Side-chain replacements in a minibinder designed against a bAvd-like domain

The target is a bacterial bAvd-like domain-containing protein.

Target sequence: MDIQTKTDIIHQKIYDFLLYIYPLLAKYPKFEKFSLQTATRNAILEMLQEVIKWDKTATKSHLYTVDTALQESKELLRLAHDLEYSAMNARHYGESCRKLKEIGVMLGEMIEEVKTRK

Starting binder sequence: SNAMLDKVEARMKARVSRRVSDPKLAATLNRLLSLLVRLYKKAVANGTAEISMLQFMQILAKHVKGHAGKQTKAELEEDEAENEELAEEVRADE

Here is the predicted structure of the unmutated complex.
């Protein structure tokens, strides 16, 4: 599978993850609206923005930024789960981790490919 | 400034130590506080911060209050006095 096809796939997976996660984030306690809710939304939006920039420029720093934003998203979702928010219970957290893992595996392959060729 | 944000973080972590007795919850809150400060610093550096440092400090204080157990009147007054002191310092820093 070539790098452009992988780019298209992770772009779609990130977009689908936003659609999945947005309604869950909206159910966090009200005092999280400008903290954990916004921080998590922004980390995931950064993944989308940076994969688009990678696709448009082929500049590998954008691909590394997708990876950083993915790790931040995982930390923020784990915090909501550890705080026992019902919107990020075992089922939703487990599903979120599975979706992010799919992105992360393909992203890791792309990163290894650009390191060895560019 | 980043120095002021580090001071706010340290003060809120000290408050967690005073107000949150469950060590697992305290550890989780400390991780949340550190991460939120790091992300706010990044947003400021990138020009994407949507809230002021004063608003951000107030949000961190609400997290500690929201997860603290039953607090006495004296404890609540002490924390609010610290909030006012920090607010003055934040305003002078901005």
């Amino acid at each position: 599978m070539d790098i452009q096809t992988k780019t298209d796939i992770i772009h779609q997976k990130i977009y689908d993850f936003l659609l999945y996660i947005y309604p869950l984030l909206a159910k966090y306690p009200k005092f999280e609206k400008f903290s954990l809710q916004t921080a998590t939304r922004n980390a995931i939006l950064e993944m989308l923005q940076e994969v688009i920039k990678w696709d448009k420029t082929a500049t590998k720093s954008h691909l590394y930024t997708v990876d950083t934003a993915l790790q931040e998203s995982k930390e923020l979702l784990r915090l909501a789960h550890d705080l026992e928010y019902s919107a990020m219970n075992a089922r939703h957290y487990g599903e979120s981790c599975r979706k992010l893992k799919e992105i992360g595996v393909m992203l890791g392959e792309m990163i290894e490919e650009v390191k060895t060729r560019k | 400034s980043n120095a002021m944000l580090d001071k706010v973080e340290a003060r809120m972590k000290a408050r967690v130590s005073r107000r949150v007795s469950d060590p697992k919850l305290a550890a989780t809150l400390n991780r949340l506080l550190s991460l939120l400060v790091r992300l706010y610093k990044k947003a400021v550096a990138n020009g994407t911060a949507e809230i002021s440092m004063l608003q951000f400090m107030q949000i961190l204080a609400k997290h500690v209050k929201g997860h603290a157990g039953k607090q006495t009147k004296a404890e609540l007054e002490e924390d609010e006095a610290e909030n006012e002191e920090l607010a003055e310092e934040v305003r002078a820093d901005e």

All structures here are computed rather than measured, and every statement about binding is a prediction drawn from a modeled interface.

The binder variant T28->I/L29->P ranks worse than the starting design, which serves as the reference until a variant surpasses it. In the reference, T28 on binder helix 2 rests against target D82 and L83, while its neighbor L29 only grazes L83. The variant cannot be placed reliably on the target. Proline lacks a backbone amide hydrogen and may disturb the helix, but its effect cannot be separated from that of the isoleucine.

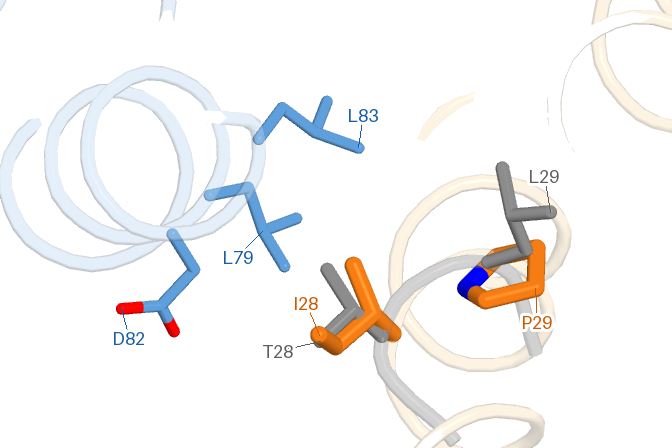
T28->I/L29->P near target L79, D82 and L83, with old side chains in gray, new ones in orange and target residues in blue. Throughout, dashed lines are the polar contacts of just the one model drawn; the text goes by what most predictions agree on, which may be fewer bonds.

T28->M, made alone, comes out behind in the prediction. A long, flexible side chain replaces the compact threonine beside target D82 and L83, and no dependable arrangement of the complex emerges. Position 28 is therefore sensitive even without a neighboring proline, perhaps because room there is limited.

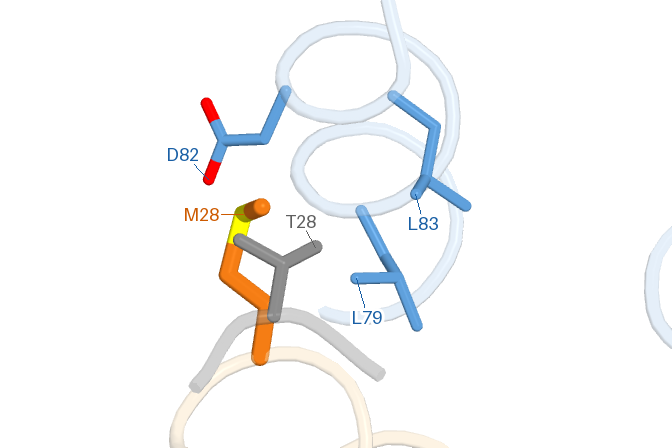
T28->M beside target L79, D82 and L83.

With T28->K, the binder is less likely to bind, by the model. Lysine could in principle pair with target D82, but the model finds no trustworthy placement in which to look for such a pair. Since both a nonpolar and a charged replacement fall behind, the small size of threonine may be what suits this site, and T28 stays.

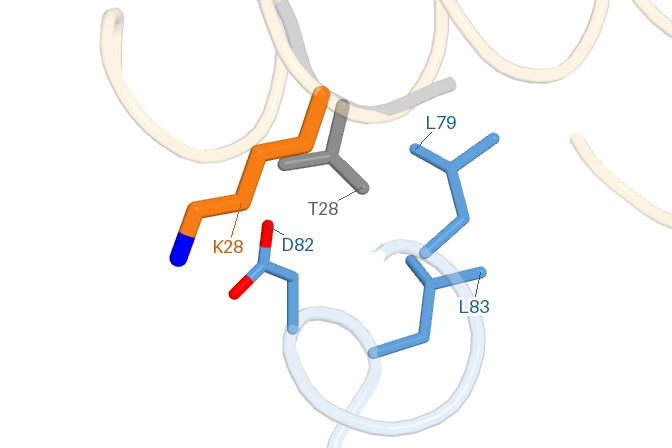
T28->K with target L79, D82 and L83.

R38->K ranks about level with the reference and is not adopted. On binder helix 2, R38 forms salt bridges with target E72 and E75, whereas the shorter lysine only brushes E72. Binder L35 also loses its contact with target L79. That these losses cost so little suggests that the arginine's salt bridges are dispensable, at least while a positive charge remains nearby.

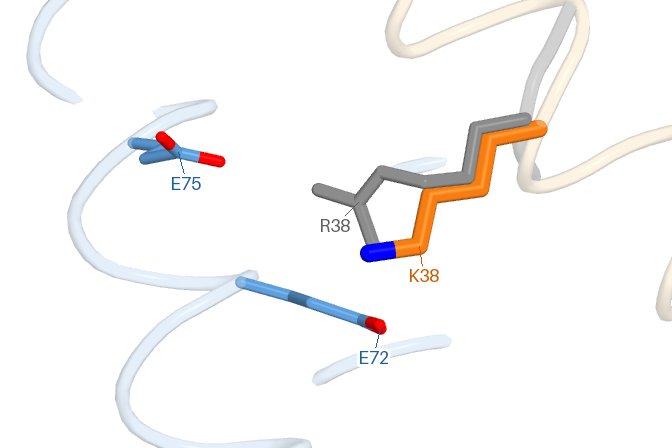
R38->K near target E72 and E75.

I59->A comes out far ahead in the prediction and becomes the reference. Position 59 on binder helix 3 lies against target F34 with either side chain, and the differences appear elsewhere. Binder L32 now meets target L36, and the binder loop residue E50 gains a salt bridge to target R41 and a hydrogen bond to target N42. Meanwhile, binder L35 loses its contact with target L79, and binder H63 no longer presses on target F31 and E32. A plausible reading is that isoleucine crowds F34, while alanine keeps a nonpolar contact and lets the binder settle differently.

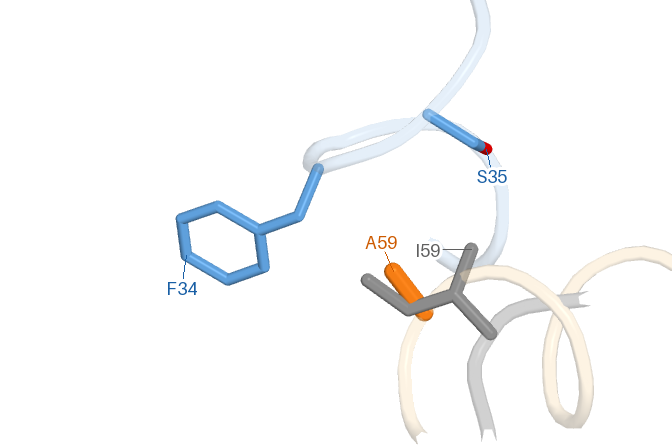
I59->A beside target F34 and S35.

L35->N/A59->Q ranks far worse than this new reference. On helix 2, binder L35 lies against target E75 and L76; asparagine instead hydrogen-bonds to E75 and touches target L79. Glutamine at 59 only skims target F31, F34 and S35. Binder T28, I51 and H63 gain contacts with target D82, F34 and F31, respectively, but binder L39 and K42 both lose target E72, and binder E50 loses its hydrogen bond to target N42. Burying a polar amide at 35 and restoring bulk at 59 could each be costly, and this pair does not distinguish between them.

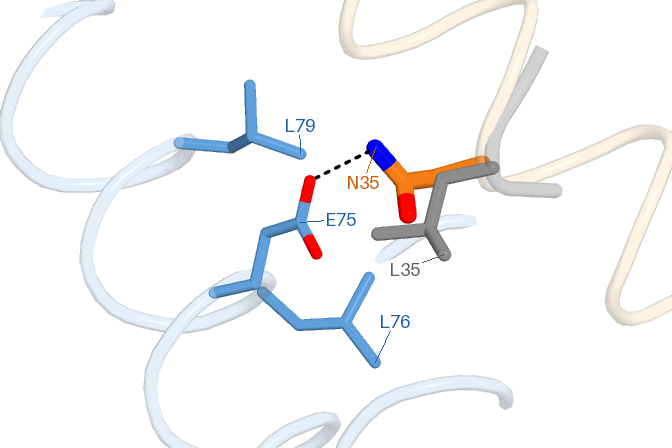
L35->N with target E75, L76 and L79.

The model makes L35->M/L36->M less likely to bind than the reference. Binder M35 retains the contacts with target E75 and L76 and adds E72, while binder M36, also on helix 2, sits against target S35 as the leucine does. Binder I51 gains target F34, but binder L39 loses target E72, and the hydrogen bond from binder E50 to target N42 disappears. These mixed changes give no clear explanation, although methionine's greater flexibility may make it costlier to hold in place.

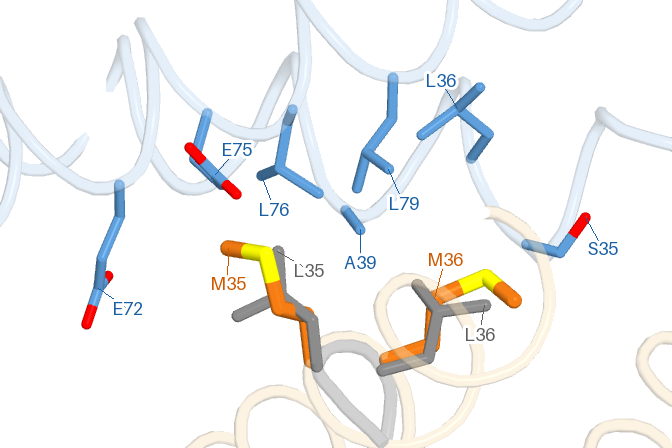
L35->M/L36->M among target S35, L36, A39, E72, E75, L76 and L79.

R38->L/H63->Y falls far behind in the prediction. In the current reference, binder R38 pairs with target E75, and H63 on binder helix 3 hydrogen-bonds to target E32. The variant has no reliable bound structure. Leucine removes a positive charge facing acidic residues, a charge that the earlier lysine preserves, and tyrosine may be too long to reproduce the histidine's hydrogen bond. Either or both could be responsible.

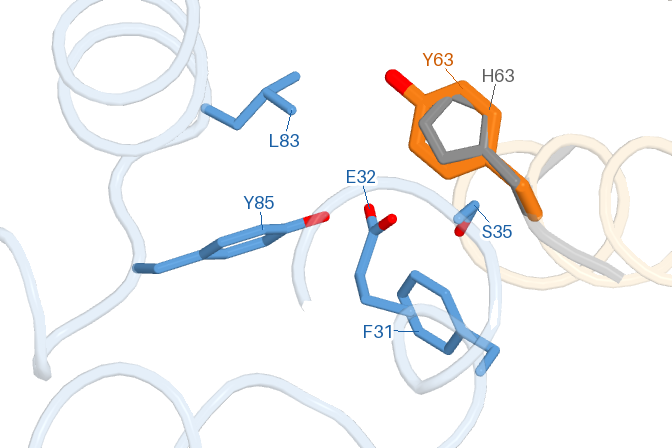
H63->Y, with the variant laid onto the earlier design's pose, near target F31, E32, S35, L83 and Y85.

K62->V leaves the ranking essentially unchanged. Lysine at this helix 3 position makes only glancing contact with target F31, whereas valine sits against it, and binder E50 loses its hydrogen bond to target N42. The added nonpolar contact may be offset by that loss or may simply matter little. The reference keeps K62.

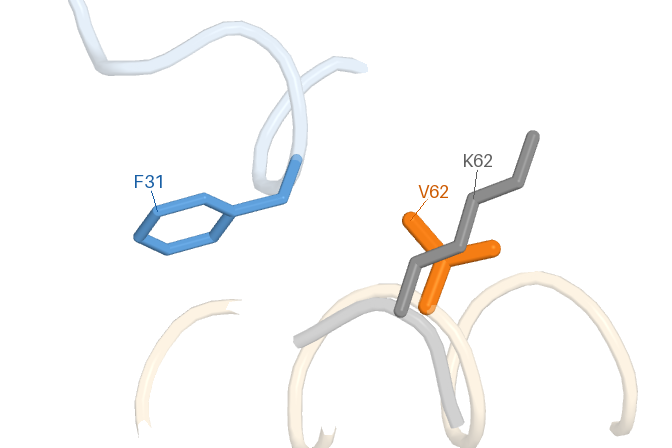
K62->V next to target F31.

L36->N is far less likely to bind, by the model. Binder L36 rests on target S35 in the reference, and with asparagine the model cannot settle on a complex. Although a serine neighbor might seem to invite a polar partner, the result suggests that leucine's nonpolar surface is important here. Asparagine is also less favorable in a helix.

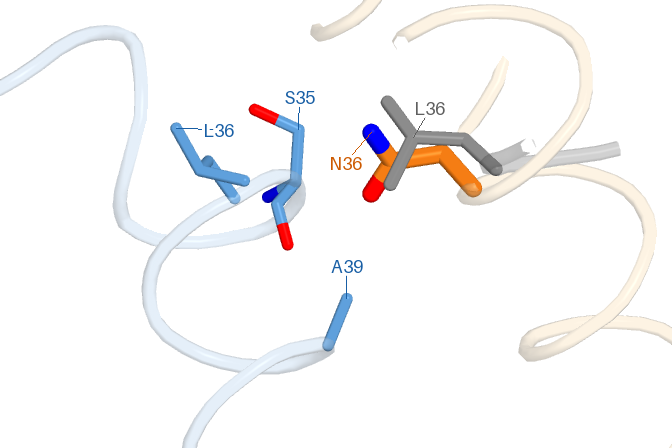
Binder L36->N near target S35, L36 and A39.

H67->N ranks better and is carried forward with I59->A as the reference. On binder helix 3, H67 lies against target F31, L83 and Y85 and hydrogen-bonds to Y85. Asparagine keeps the F31 contact and the hydrogen bond while giving up the other packing, and binder H63 regains its close contact with target E32. The smaller amide appears to supply the useful polar interaction while letting this end of the helix fit more comfortably.

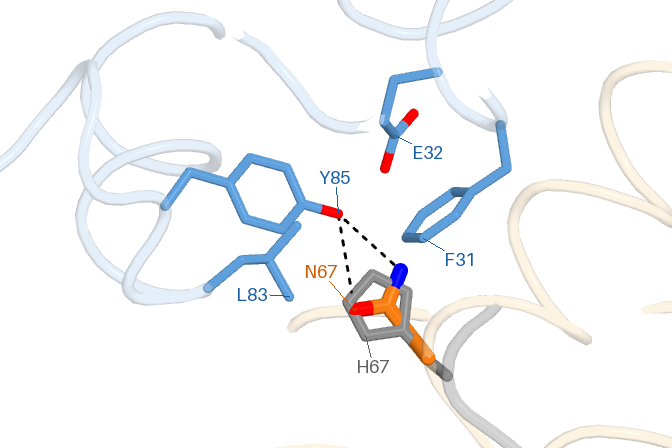
H67->N with target F31, E32, L83 and Y85.

K42->H comes out behind the updated reference. From binder helix 2, K42 forms salt bridges with target E46 and E72, whereas histidine scarcely reaches E46. Being shorter and mostly uncharged at neutral pH, histidine is probably a poor substitute for a lysine between these carboxylates.

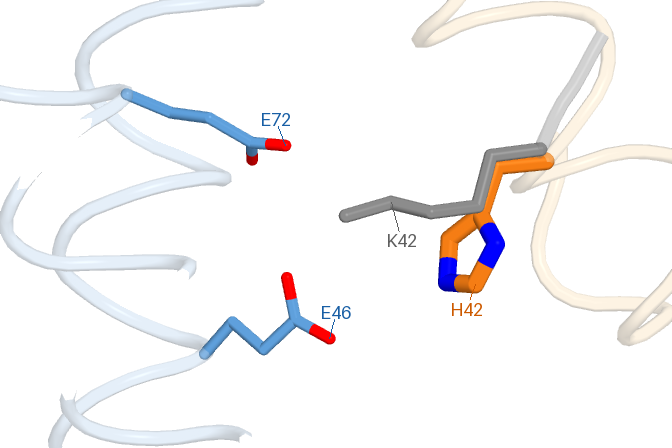
K42->H near target E46 and E72.

For T28->D/L35->N, the ranking is far worse. In the reference, binder T28 contacts target L83, and binder L35 contacts target E75 and L76; the variant's position on the target is too uncertain to describe. Aspartate may be repelled by nearby target D82, and asparagine removes nonpolar surface from helix 2. Both variants containing L35->N fare very poorly, which casts suspicion on it, but neither tests it alone.

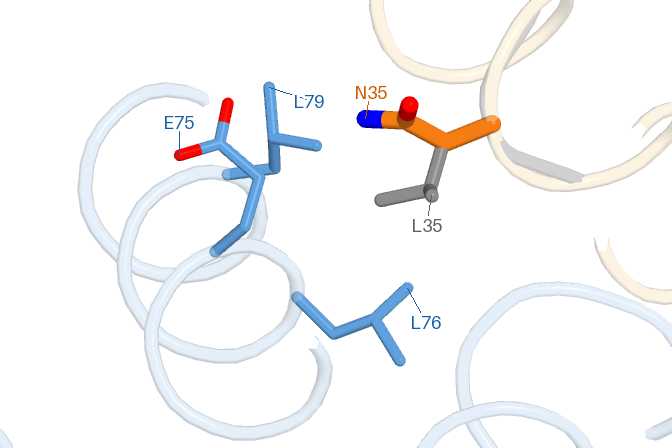
L35->N, with the variant laid onto the earlier design's pose, beside target E75, L76 and L79.

L36->N, now made in the reference carrying N67, again comes out far behind in the prediction. The leucine that meets target S35 is gone, and once more no credible complex is obtained. The gain on helix 3 evidently does not compensate for a polar residue at binder position 36.

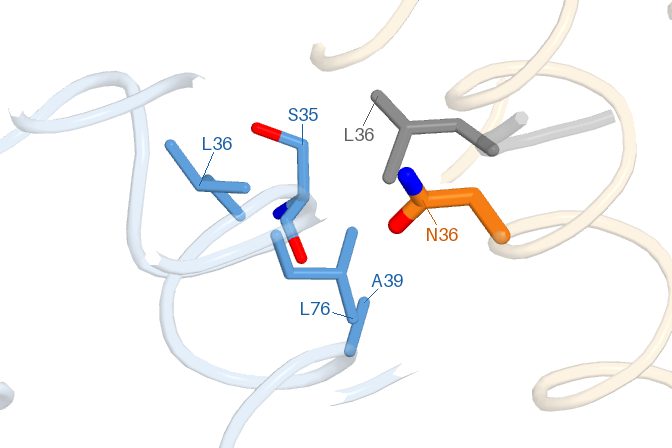
Binder L36->N with target S35, L36, A39 and L76.

V8->I/E50->Q is about as likely to bind as the reference, by the model, and neither replacement is kept. Position 8 on binder helix 1 has no persistent target contact with either side chain. In the binder loop, glutamine at 50 preserves the hydrogen bond to target N42 but loses the salt bridge to target R41. The charge at 50 thus seems inessential, unless the change at 8 masks its loss.

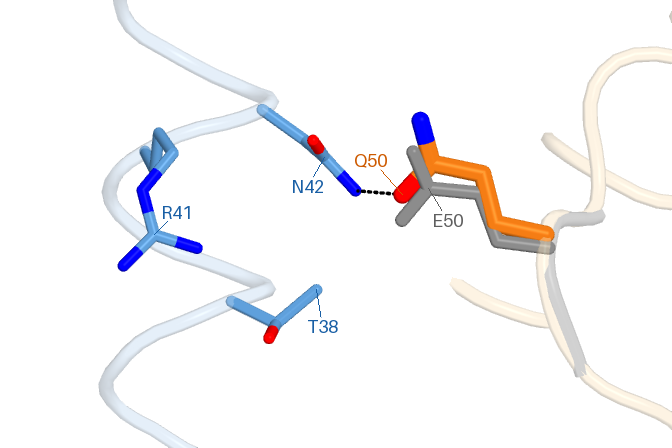
E50->Q near target T38, R41 and N42.

L36->W ranks far worse. With tryptophan in place of the leucine against target S35, the binder has no well-defined placement, probably because the indole is too bulky for the site. Together with the asparagine variants, this suggests that binder position 36 needs the appropriate size as well as nonpolar character.

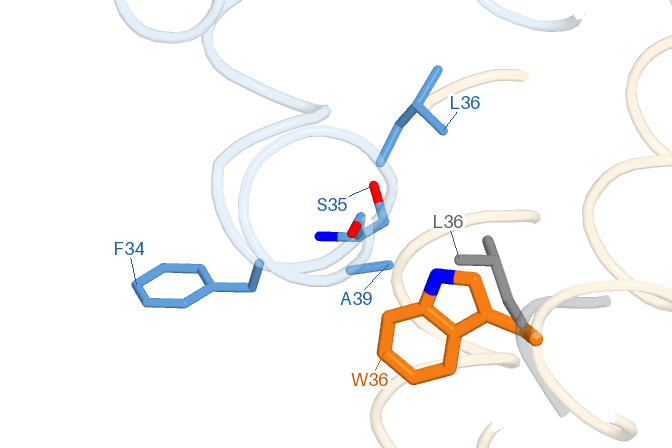
Binder L36->W beside target F34, S35, L36 and A39.

L32->A/N46->R comes out ahead in the prediction, and both helix 2 replacements enter the reference. Binder L32 touches target L36 and L79; alanine keeps only L79, while binder L36 takes up contact with target L36. Binder N46 has no lasting target contact, but arginine there forms a salt bridge with target E46. The new charge pair may help, as may repacking around the smaller residue at 32, but neither is tested separately.

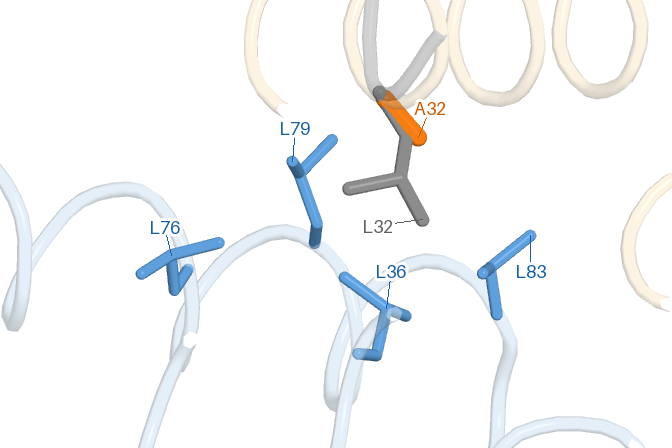
L32->A with target L36, L76, L79 and L83.

The best design of the series carries L32->A/N46->R/I59->A/H67->N. It ranks far better than the starting design, and its interface is predicted with confidence.

Final binder sequence: SNAMLDKVEARMKARVSRRVSDPKLAATLNRALSLLVRLYKKAVARGTAEISMLQFMQALAKHVKGNAGKQTKAELEEDEAENEELAEEVRADE

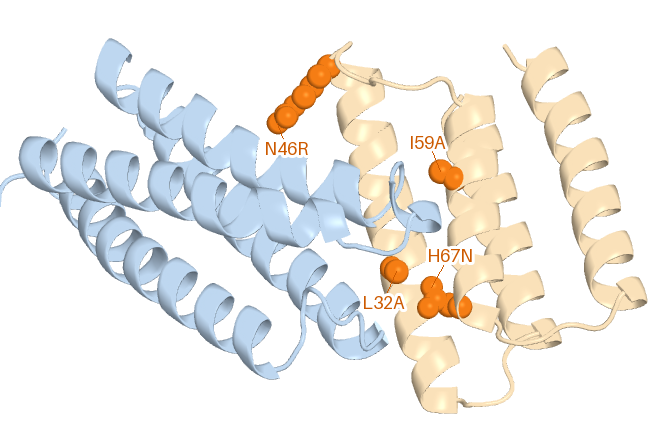
The whole final complex, with the target in pale blue, the binder in pale orange and side chains that differ from the start as orange spheres.

Against this target, the predictions favor a binder whose helix 2 presents a nonpolar face of moderately sized side chains. Binder L35 and L39 cover target L76, binder L36 meets target S35 and L36, and binder T28, L29 and A32 lie along target L79 and L83. The evidence is clearest for leucine at 36 and for threonine over longer residues at 28. Positive side chains complement the acidic residues around this face, with binder R31 at target D82, binder K42 between target E46 and E72, and binder R46 at target E46. Of these, only K42 is tested alone, and R46 is favored in combination with A32.

On helix 3, the predictions favor compact residues: alanine at 59 against target F34, and asparagine at 67 hydrogen-bonding to target Y85, with binder H63 retained against target E32. The binder tolerates lysine at 38, glutamine at 50 and valine at 62 without predicted gain. The changes to avoid are asparagine or tryptophan at 36, long side chains at 28, histidine at 42 and bulk at 59. Proline at 29, asparagine at 35, methionines at 35 and 36, and leucine at 38 with tyrosine at 63 are also disfavored, though only on the evidence of paired replacements.